The target is aspartate 1-decarboxylase: MQCTMLKAKLHQARVTHAELEYEGSCAIDGDLMDMAGILEYEQIQIYNIDNGERFETYAIRGEAGSKIISVNGAAAHKAQPGDRVIICAYANYTSAELINFKPSLIYMAEGNEVKGTSNAIPVQVA

The starting minibinder is: MEEIIEILRKAKSIYKWKQNDFYIIAIELKNGEALQLMINPKKRRLYIAKFDKKEAKEILKEAREYHEKVNAEEIIKIIKKLLQ

Computed backbone of the complex, before any changes:
Amino acid sequence: MQCTMLKAKLHQARVTHAELEYEGSCAIDGDLMDMAGILEYEQIQIYNIDNGERFETYAIRGEAGSKIISVNGAAAHKAQPGDRVIICAYANYTSAELINFKPSLIYMAEGNEVKGTSNAIPVQVA
Amino acid sequence: MEEIIEILRKAKSIYKWKQNDFYIIAIELKNGEALQLMINPKKRRLYIAKFDKKEAKEILKEAREYHEKVNAEEIIKIIKKLLQ
């Protein structure tokens, strides 16, 4: 049995660039990709908190330490600099792989600094 | 870097874990604030973030509850290698 699971999440990253004329992708600071475990050319889902748009693209490595989040190509119509986004990577896991499964959760602060990481989402309190 | 080692010796509590390529150290300071070090030894990257008392309580709780500890000697070895 295989399940599609949340492999990685960059929570509330700020879009820094929207480049309509650049080839479709999302450029992400390479340190953030390495911390999250997101590979270059890996499919990602982007959820825009500020406008409600959802779209998918692939990740490309931006300069490490730059804090770049650039939404490129047609997806630039769905986000603008300053927007808060949630960037997710999903992967398929076998039952054996799920025994030790932990998502990589990266929580962002101002300037796309990392304020913390986790391997579990807290229980939601109603 | 010698200053970081001294901080590690004086810290009230220390939590250490790994997030993919990064080794992460969360240190509770005597004033109740927290210092977070994030080290990528493969790429020789180091990031430092400081958190106020309110944020520190949340971050240190999550570190305690959700992360497997890594060996302290492993972290010291990584820090020394980064200084080179």
């Amino acid at each position: 049995m295989q399940c599609t699971m949340l492999k990685a999440k960059l929570h509330q990253a700020r879009v820094t660039h929207a480049e309509l004329e650049y080839e479709g992708s999302c450029a992400i600071d390479g340190d953030l990709m390495d911390m999250a475990g997101i590979l270059e050319y890996e499919q990602i889902q982007i959820y825009n908190i500020d406008n409600g748009e959802r779209f998918e693209t692939y990740a490309i490595r931006g300069e490490a330490g730059s804090k770049i989040i650039s939404v490129n190509g047609a997806a630039a119509h769905k986000a603008q600099p300053g927007d808060r986004v949630i960037i997710c990577a999903y992967a398929n896991y076998t039952s054996a792989e799920l025994i030790n499964f932990k998502p990589s959760l990266i929580y962002m602060a101002e300037g796309n600094e990392v304020k913390g990481t986790s391997n579990a989402i807290p229980v939601q309190v109603a | 870097m010698e200053e970081i080692i001294e901080i590690l010796r004086k810290a009230k509590s220390i939590y250490k874990w790994k997030q993919n390529d990064f080794y992460i150290i969360a240190i509770e300071l005597k004033n109740g604030e927290a210092l977070q070090l994030m080290i990528n030894p493969k790429k020789r990257r180091l990031y430092i973030a400081k958190f106020d008392k309110k944020e520190a309580k949340e971050i240190l709780k999550e570190a305690r509850e959700y992360h497997e500890k890594v060996n302290a000697e492993e972290i010291i070895k990584i820090i020394k290698k980064l200084l080179q």

Every structure and every change in binding described here is computed rather than measured.

## Variant 1

Is binding impaired by F22->W + M38->F, given that binder F22 rests against target D31, D34 and M35, and binder M38 against target M35 and V114?

Yes, predicted binding is impaired, and the starting design remains the incumbent. No reliable complex emerges. The larger rings may crowd target M35, but neither mutation can be singled out.

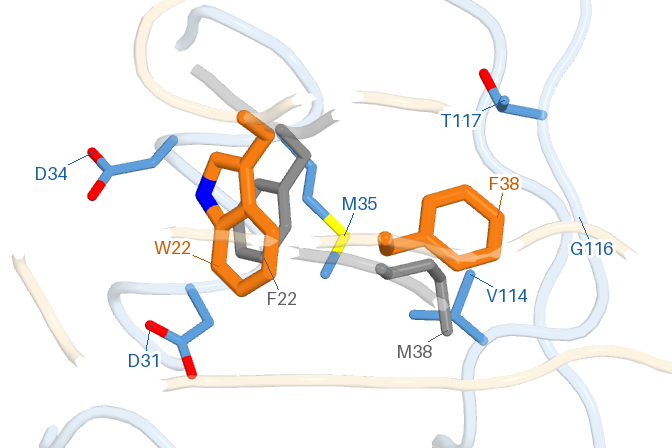
F22->W + M38->F near target D31, D34, M35 and V114, with old side chains gray, new ones orange and target residues blue. Only one of the repeated predictions is pictured each time, with dashes for its possible hydrogen bonds; the discussion ignores those that don't recur across predictions.

## Variant 2

Binder Q19 contacts target M35 and I106 and hydrogen-bonds to S104 and T117, while binder Y47 hydrogen-bonds to target D31. Is Q19->K + Y47->S likely to harm binding?

Yes, it is predicted to be very harmful, leaving the binder's placement uncertain. Lysine may bury a charge, and serine may fall short of target D31.

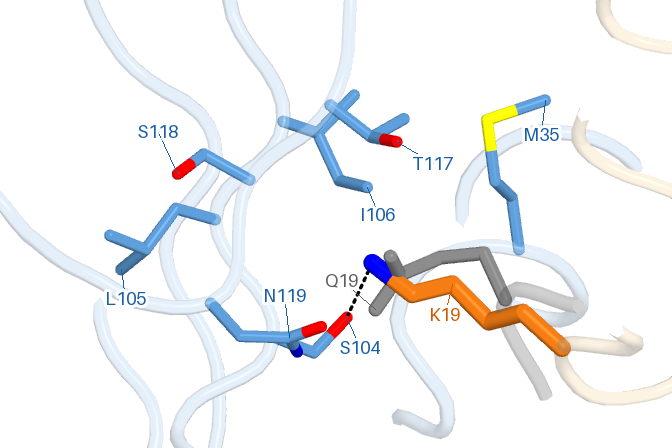
Q19->K near target M35, S104, I106 and T117.

## Variant 3

Is F51->R + Y66->R harmful or helpful to the complex, when these binder rings lie against target K115 and A120, respectively?

Neither; the prediction is roughly neutral, and the incumbent stays. Binder R51 only grazes target K115, G116 and T117, and binder R66 grazes target K102. Neither ring appears essential.

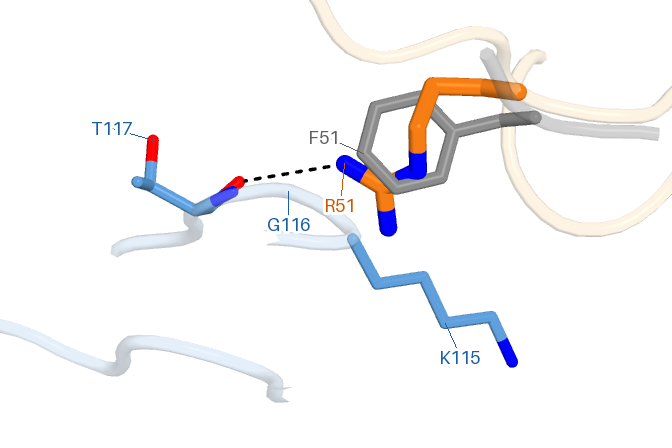
F51->R near target K115, G116 and T117, with the old binder overlaid on the new pose.

## Variant 4

Is binding impaired by M38->Q, which replaces the methionine reaching from the binder's third strand to target M35 and V114?

Yes, predicted binding is severely impaired, with no dependable pose. Glutamine is similar in length, so the likely cost is placing a polar amide against hydrophobic side chains in this design.

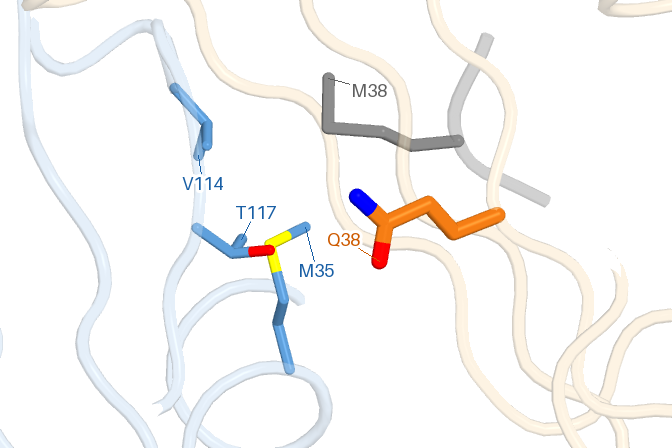
M38->Q, overlaid on the earlier pose, near target M35, V114 and T117.

## Variant 5

Is F51->H, at the binder ring that leans on target K115, likely to harm binding?

No, it is predicted to be neutral and is not kept. Histidine hydrogen-bonds to the backbone of target K115. Gains may be offset by losses elsewhere, including binder Q19's bond to target S104.

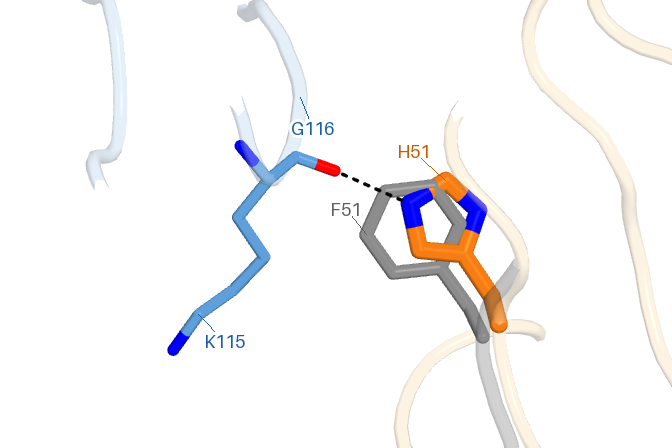
F51->H near target K115 and G116, with the old binder overlaid on the new pose.

## Variant 6

Binder F22, on the second strand, covers target D31, D34 and M35. Is F22->L harmful or helpful to the complex?

Very harmful, according to the prediction, which finds no convincing arrangement. Leucine is also hydrophobic, so this target helix probably needs the flat shape of the phenyl ring.

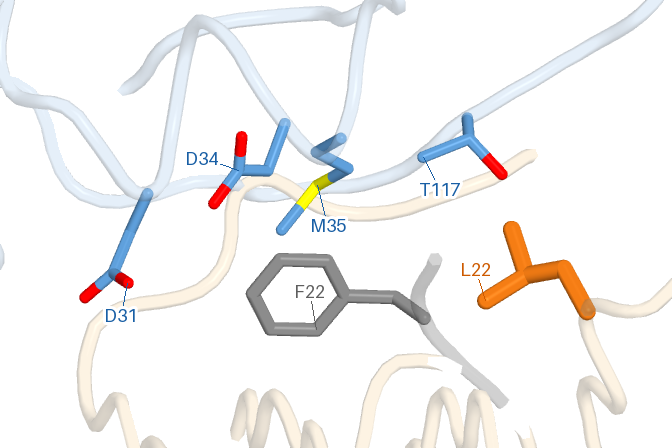
F22->L, overlaid on the earlier pose, near target D31, D34 and M35.

## Variant 7

Binder Q19 hydrogen-bonds to target S104 and T117, and binder N20 to target S104 and the backbone of M35 and A36. Is binding impaired by Q19->R + N20->G?

Yes, modelled binding suffers greatly, and the pose is unresolved. Arginine may fit poorly, while glycine removes the bonding amide and may loosen the loop. Either could be responsible.

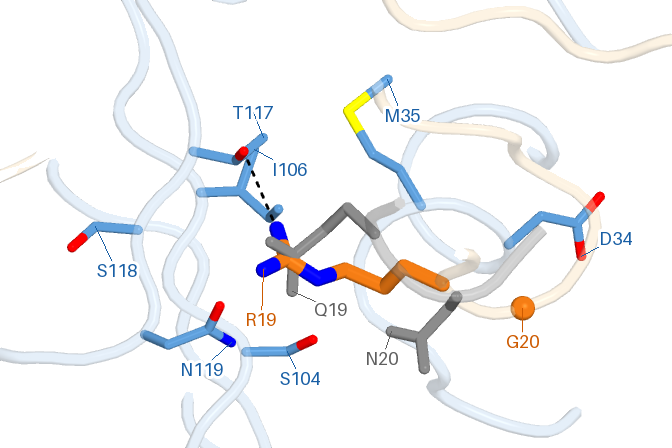
Q19->R + N20->G near target M35, S104 and T117.

## Variant 8

Is Q19->K + F22->W likely to harm binding, given that both original binder residues touch target M35?

Yes, harm is predicted, with no trustworthy pose. Both mutations also appear in earlier losing pairs, which casts suspicion on each without isolating either.

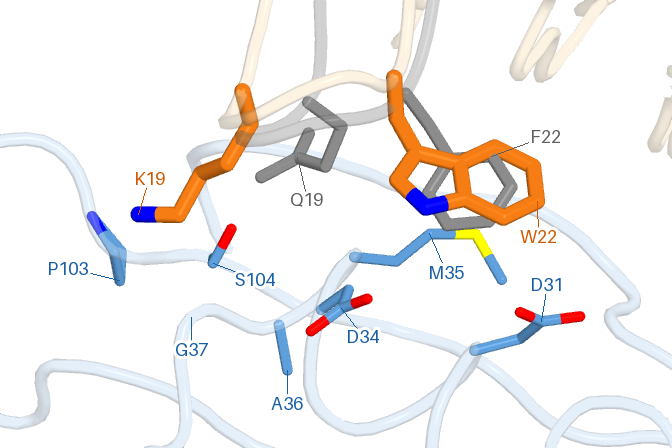
Q19->K + F22->W near target D31, D34, M35 and S104.

## Variant 9

Binder I24, on the second strand, only brushes target T117. Is I24->R harmful or helpful to the complex?

Neither; computed binding is about the same, and the starting design stays. Arginine reaches the backbone of target M35 with a hydrogen bond, but binder Q19 loses contact with that residue, perhaps cancelling the benefit.

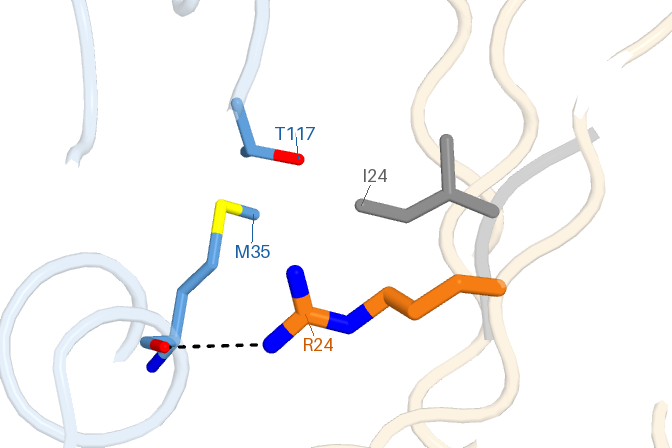
I24->R near target M35 and T117.

## Variant 10

Is binding impaired by D21->K, which replaces a binder loop aspartate lying close to target D34?

Not at all; predicted binding is enhanced, and this variant becomes the incumbent. Lysine forms a salt bridge with target D34, and binder N40 gains a hydrogen bond to target D31. Turning repulsion into attraction probably explains the gain.

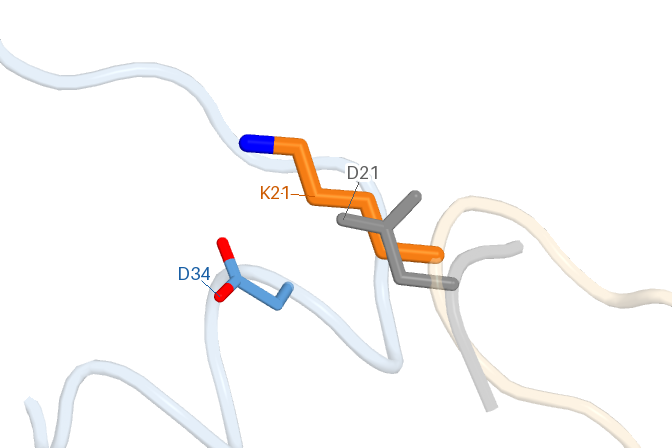
D21->K beside target D34.

## Variant 11

Binder M38 now touches target T117 as well as M35 and V114. Is M38->Q likely to harm binding here?

Yes, a large loss is predicted, again without a settled pose. The new salt bridge apparently cannot make up for losing methionine's hydrophobic contact.

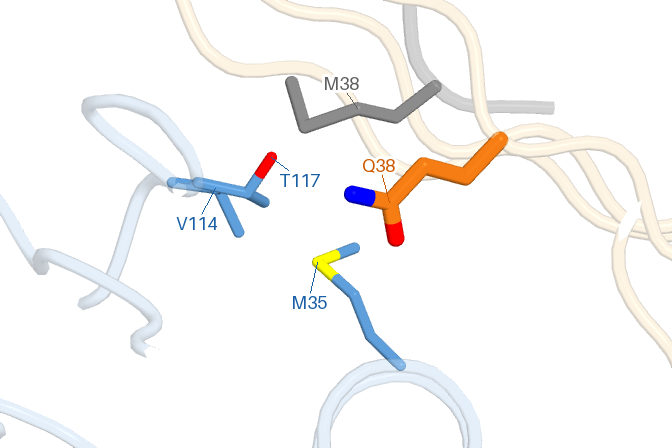
M38->Q, overlaid on the incumbent's pose, near target M35, V114 and T117.

## Variant 12

Binder N20 hydrogen-bonds to target M35, A36 and S104, and binder K21 pairs with target D34. Is N20->V + K21->N harmful or helpful to the complex?

Very harmful in the model, which cannot place the binder reliably. Valine's side chain cannot hydrogen-bond and asparagine has no charge, so the loop plausibly loses both kinds of grip.

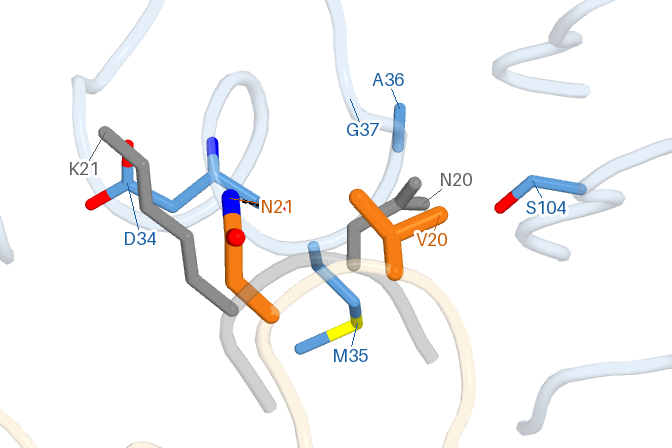
N20->V + K21->N near target D34, M35, A36 and S104.

## Variant 13

Binder Q19 now contacts target S104 and T117 and hydrogen-bonds to N119, while binder K43 skims target D31 and A64. Is binding impaired by Q19->L + K43->T?

No, predicted binding improves, and both mutations carry forward. Leucine keeps the contacts with target S104 and T117. Threonine settles against target A64 and hydrogen-bonds to D31. Binder K42 takes over from K21 in the salt bridge to target D34. A snugger loop or an uncharged, hydrophobic position 19 could explain the gain.

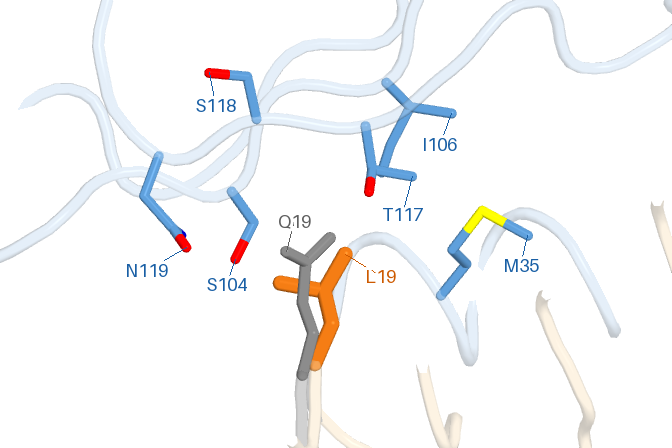
Q19->L near target M35, S104, T117 and N119.

## Variant 14

Is K42->I likely to harm binding, given this binder lysine's salt bridge to target D34 and its closeness to positive target R61?

No, it is expected to be neutral, and the incumbent stands. Isoleucine makes no lasting contact, but binder K21 resumes its bridge to target D34, suggesting that either lysine can serve.

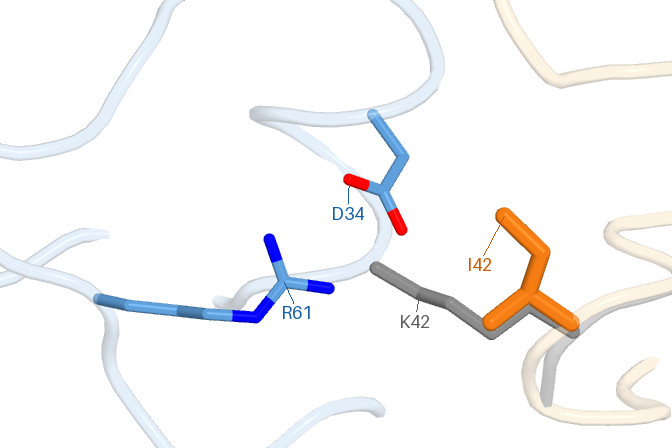
K42->I near target D34 and R61.

## Variant 15

Binder E62, on the second helix, hydrogen-bonds to target S118 and the backbone of N119. Is E62->I harmful or helpful to the complex?

It is predicted to be harmful. Isoleucine scarcely reaches target S118, and the missing hydrogen bonds are the likely cause.

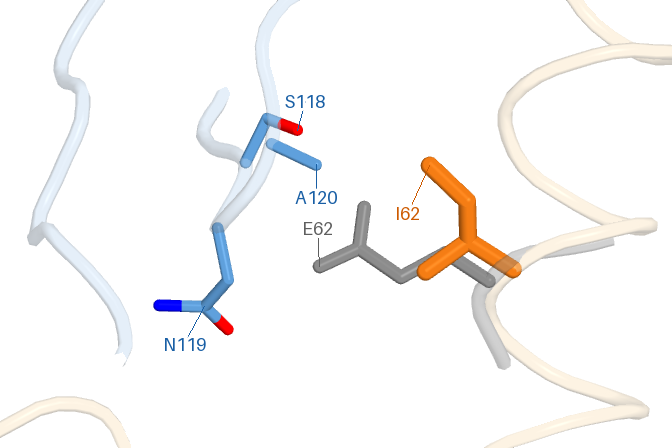
E62->I near target S118, N119 and A120.

## Variant 16

Binder M38 rests on target M35 and V114, while binder F51 lightly touches target K115 and G116. Is binding impaired by M38->Q + F51->H?

Not at all; modelled binding is enhanced, making this the incumbent. Glutamine keeps methionine's contacts and hydrogen-bonds to the backbone of target V114, as histidine does to that of target K115. Binder E55 gains a salt bridge to target K115, and binder L19 now meets target M35.

In earlier designs, M38->Q alone is predicted to be very harmful and F51->H alone neutral. Histidine, the intervening Q19->L + K43->T, or both may help the amide find a bonding partner.

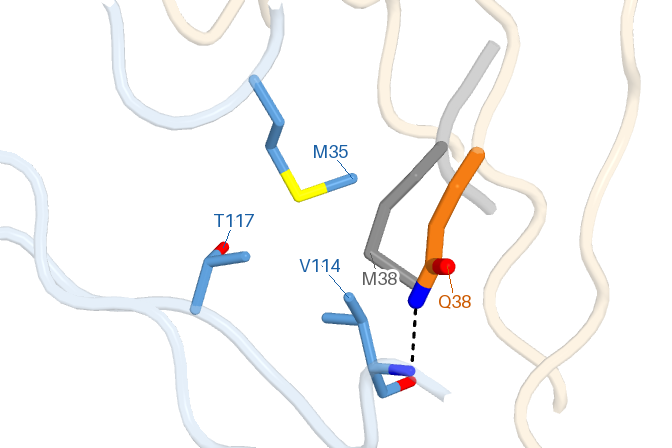
M38->Q near target M35, V114 and T117.

## Variant 17

Binder N20 still hydrogen-bonds to target M35, A36 and S104, whereas binder E62 now just grazes target S118 and N119. Is N20->W + E62->D likely to harm binding?

Yes, it is predicted to be harmful. Tryptophan reaches target K7 and keeps the bonds to A36 and S104, but loses the bond to the M35 backbone. Aspartate hardly meets target S118. The lost bond or added bulk may matter, though the two mutations cannot be separated.

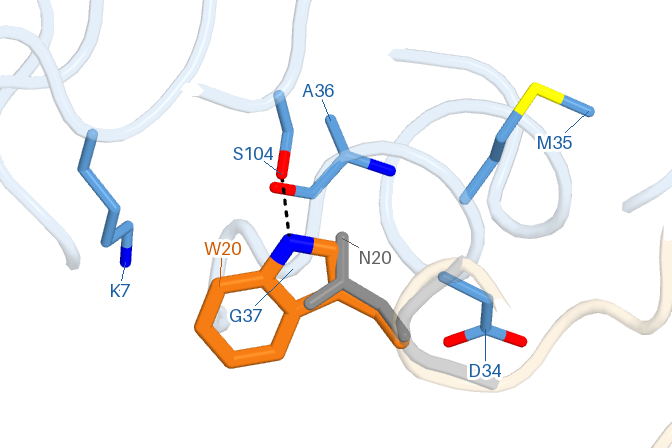
N20->W near target K7, M35, A36 and S104.

## What the predictions favor

The best design is variant 16, which carries Q19->L + D21->K + M38->Q + K43->T + F51->H. It has a confidently modelled interface and is predicted to bind far better than the start.

Its sequence is: MEEIIEILRKAKSIYKWKLNKFYIIAIELKNGEALQLQINPKTRRLYIAKHDKKEAKEILKEAREYHEKVNAEEIIKIIKKLLQ

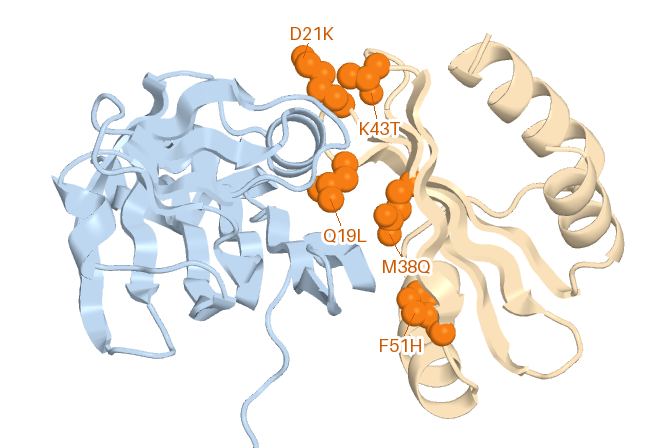
The final complex, with the target pale blue, the binder pale orange and mutated side chains as orange spheres.

The predictions favor a binder that covers target M35 and complements the acidic D31 and D34 beside it. Binder F22 and L19 supply hydrophobic cover, and the small amide of binder N20 holds the neighboring target backbone. Target D34 suits a lysine at binder position 21 or 42. Target D31 takes a salt bridge from binder R45 and hydrogen bonds from binder N40, T43 and Y47. Along the target strand bearing V114 and K115, the favored design offers backbone hydrogen bonds from binder Q38 and H51, with binder E55 supplying an opposite charge to the target lysine.

The predictions argue against aspartate at binder position 21, leucine at 22, isoleucine in place of a hydrogen-bonded E62, and glutamine at 38 without its supporting mutations. Positive charge at 19, tryptophan at 22, and replacement of binder N20 or Y47 also look unfavorable, though that evidence comes only from paired mutations.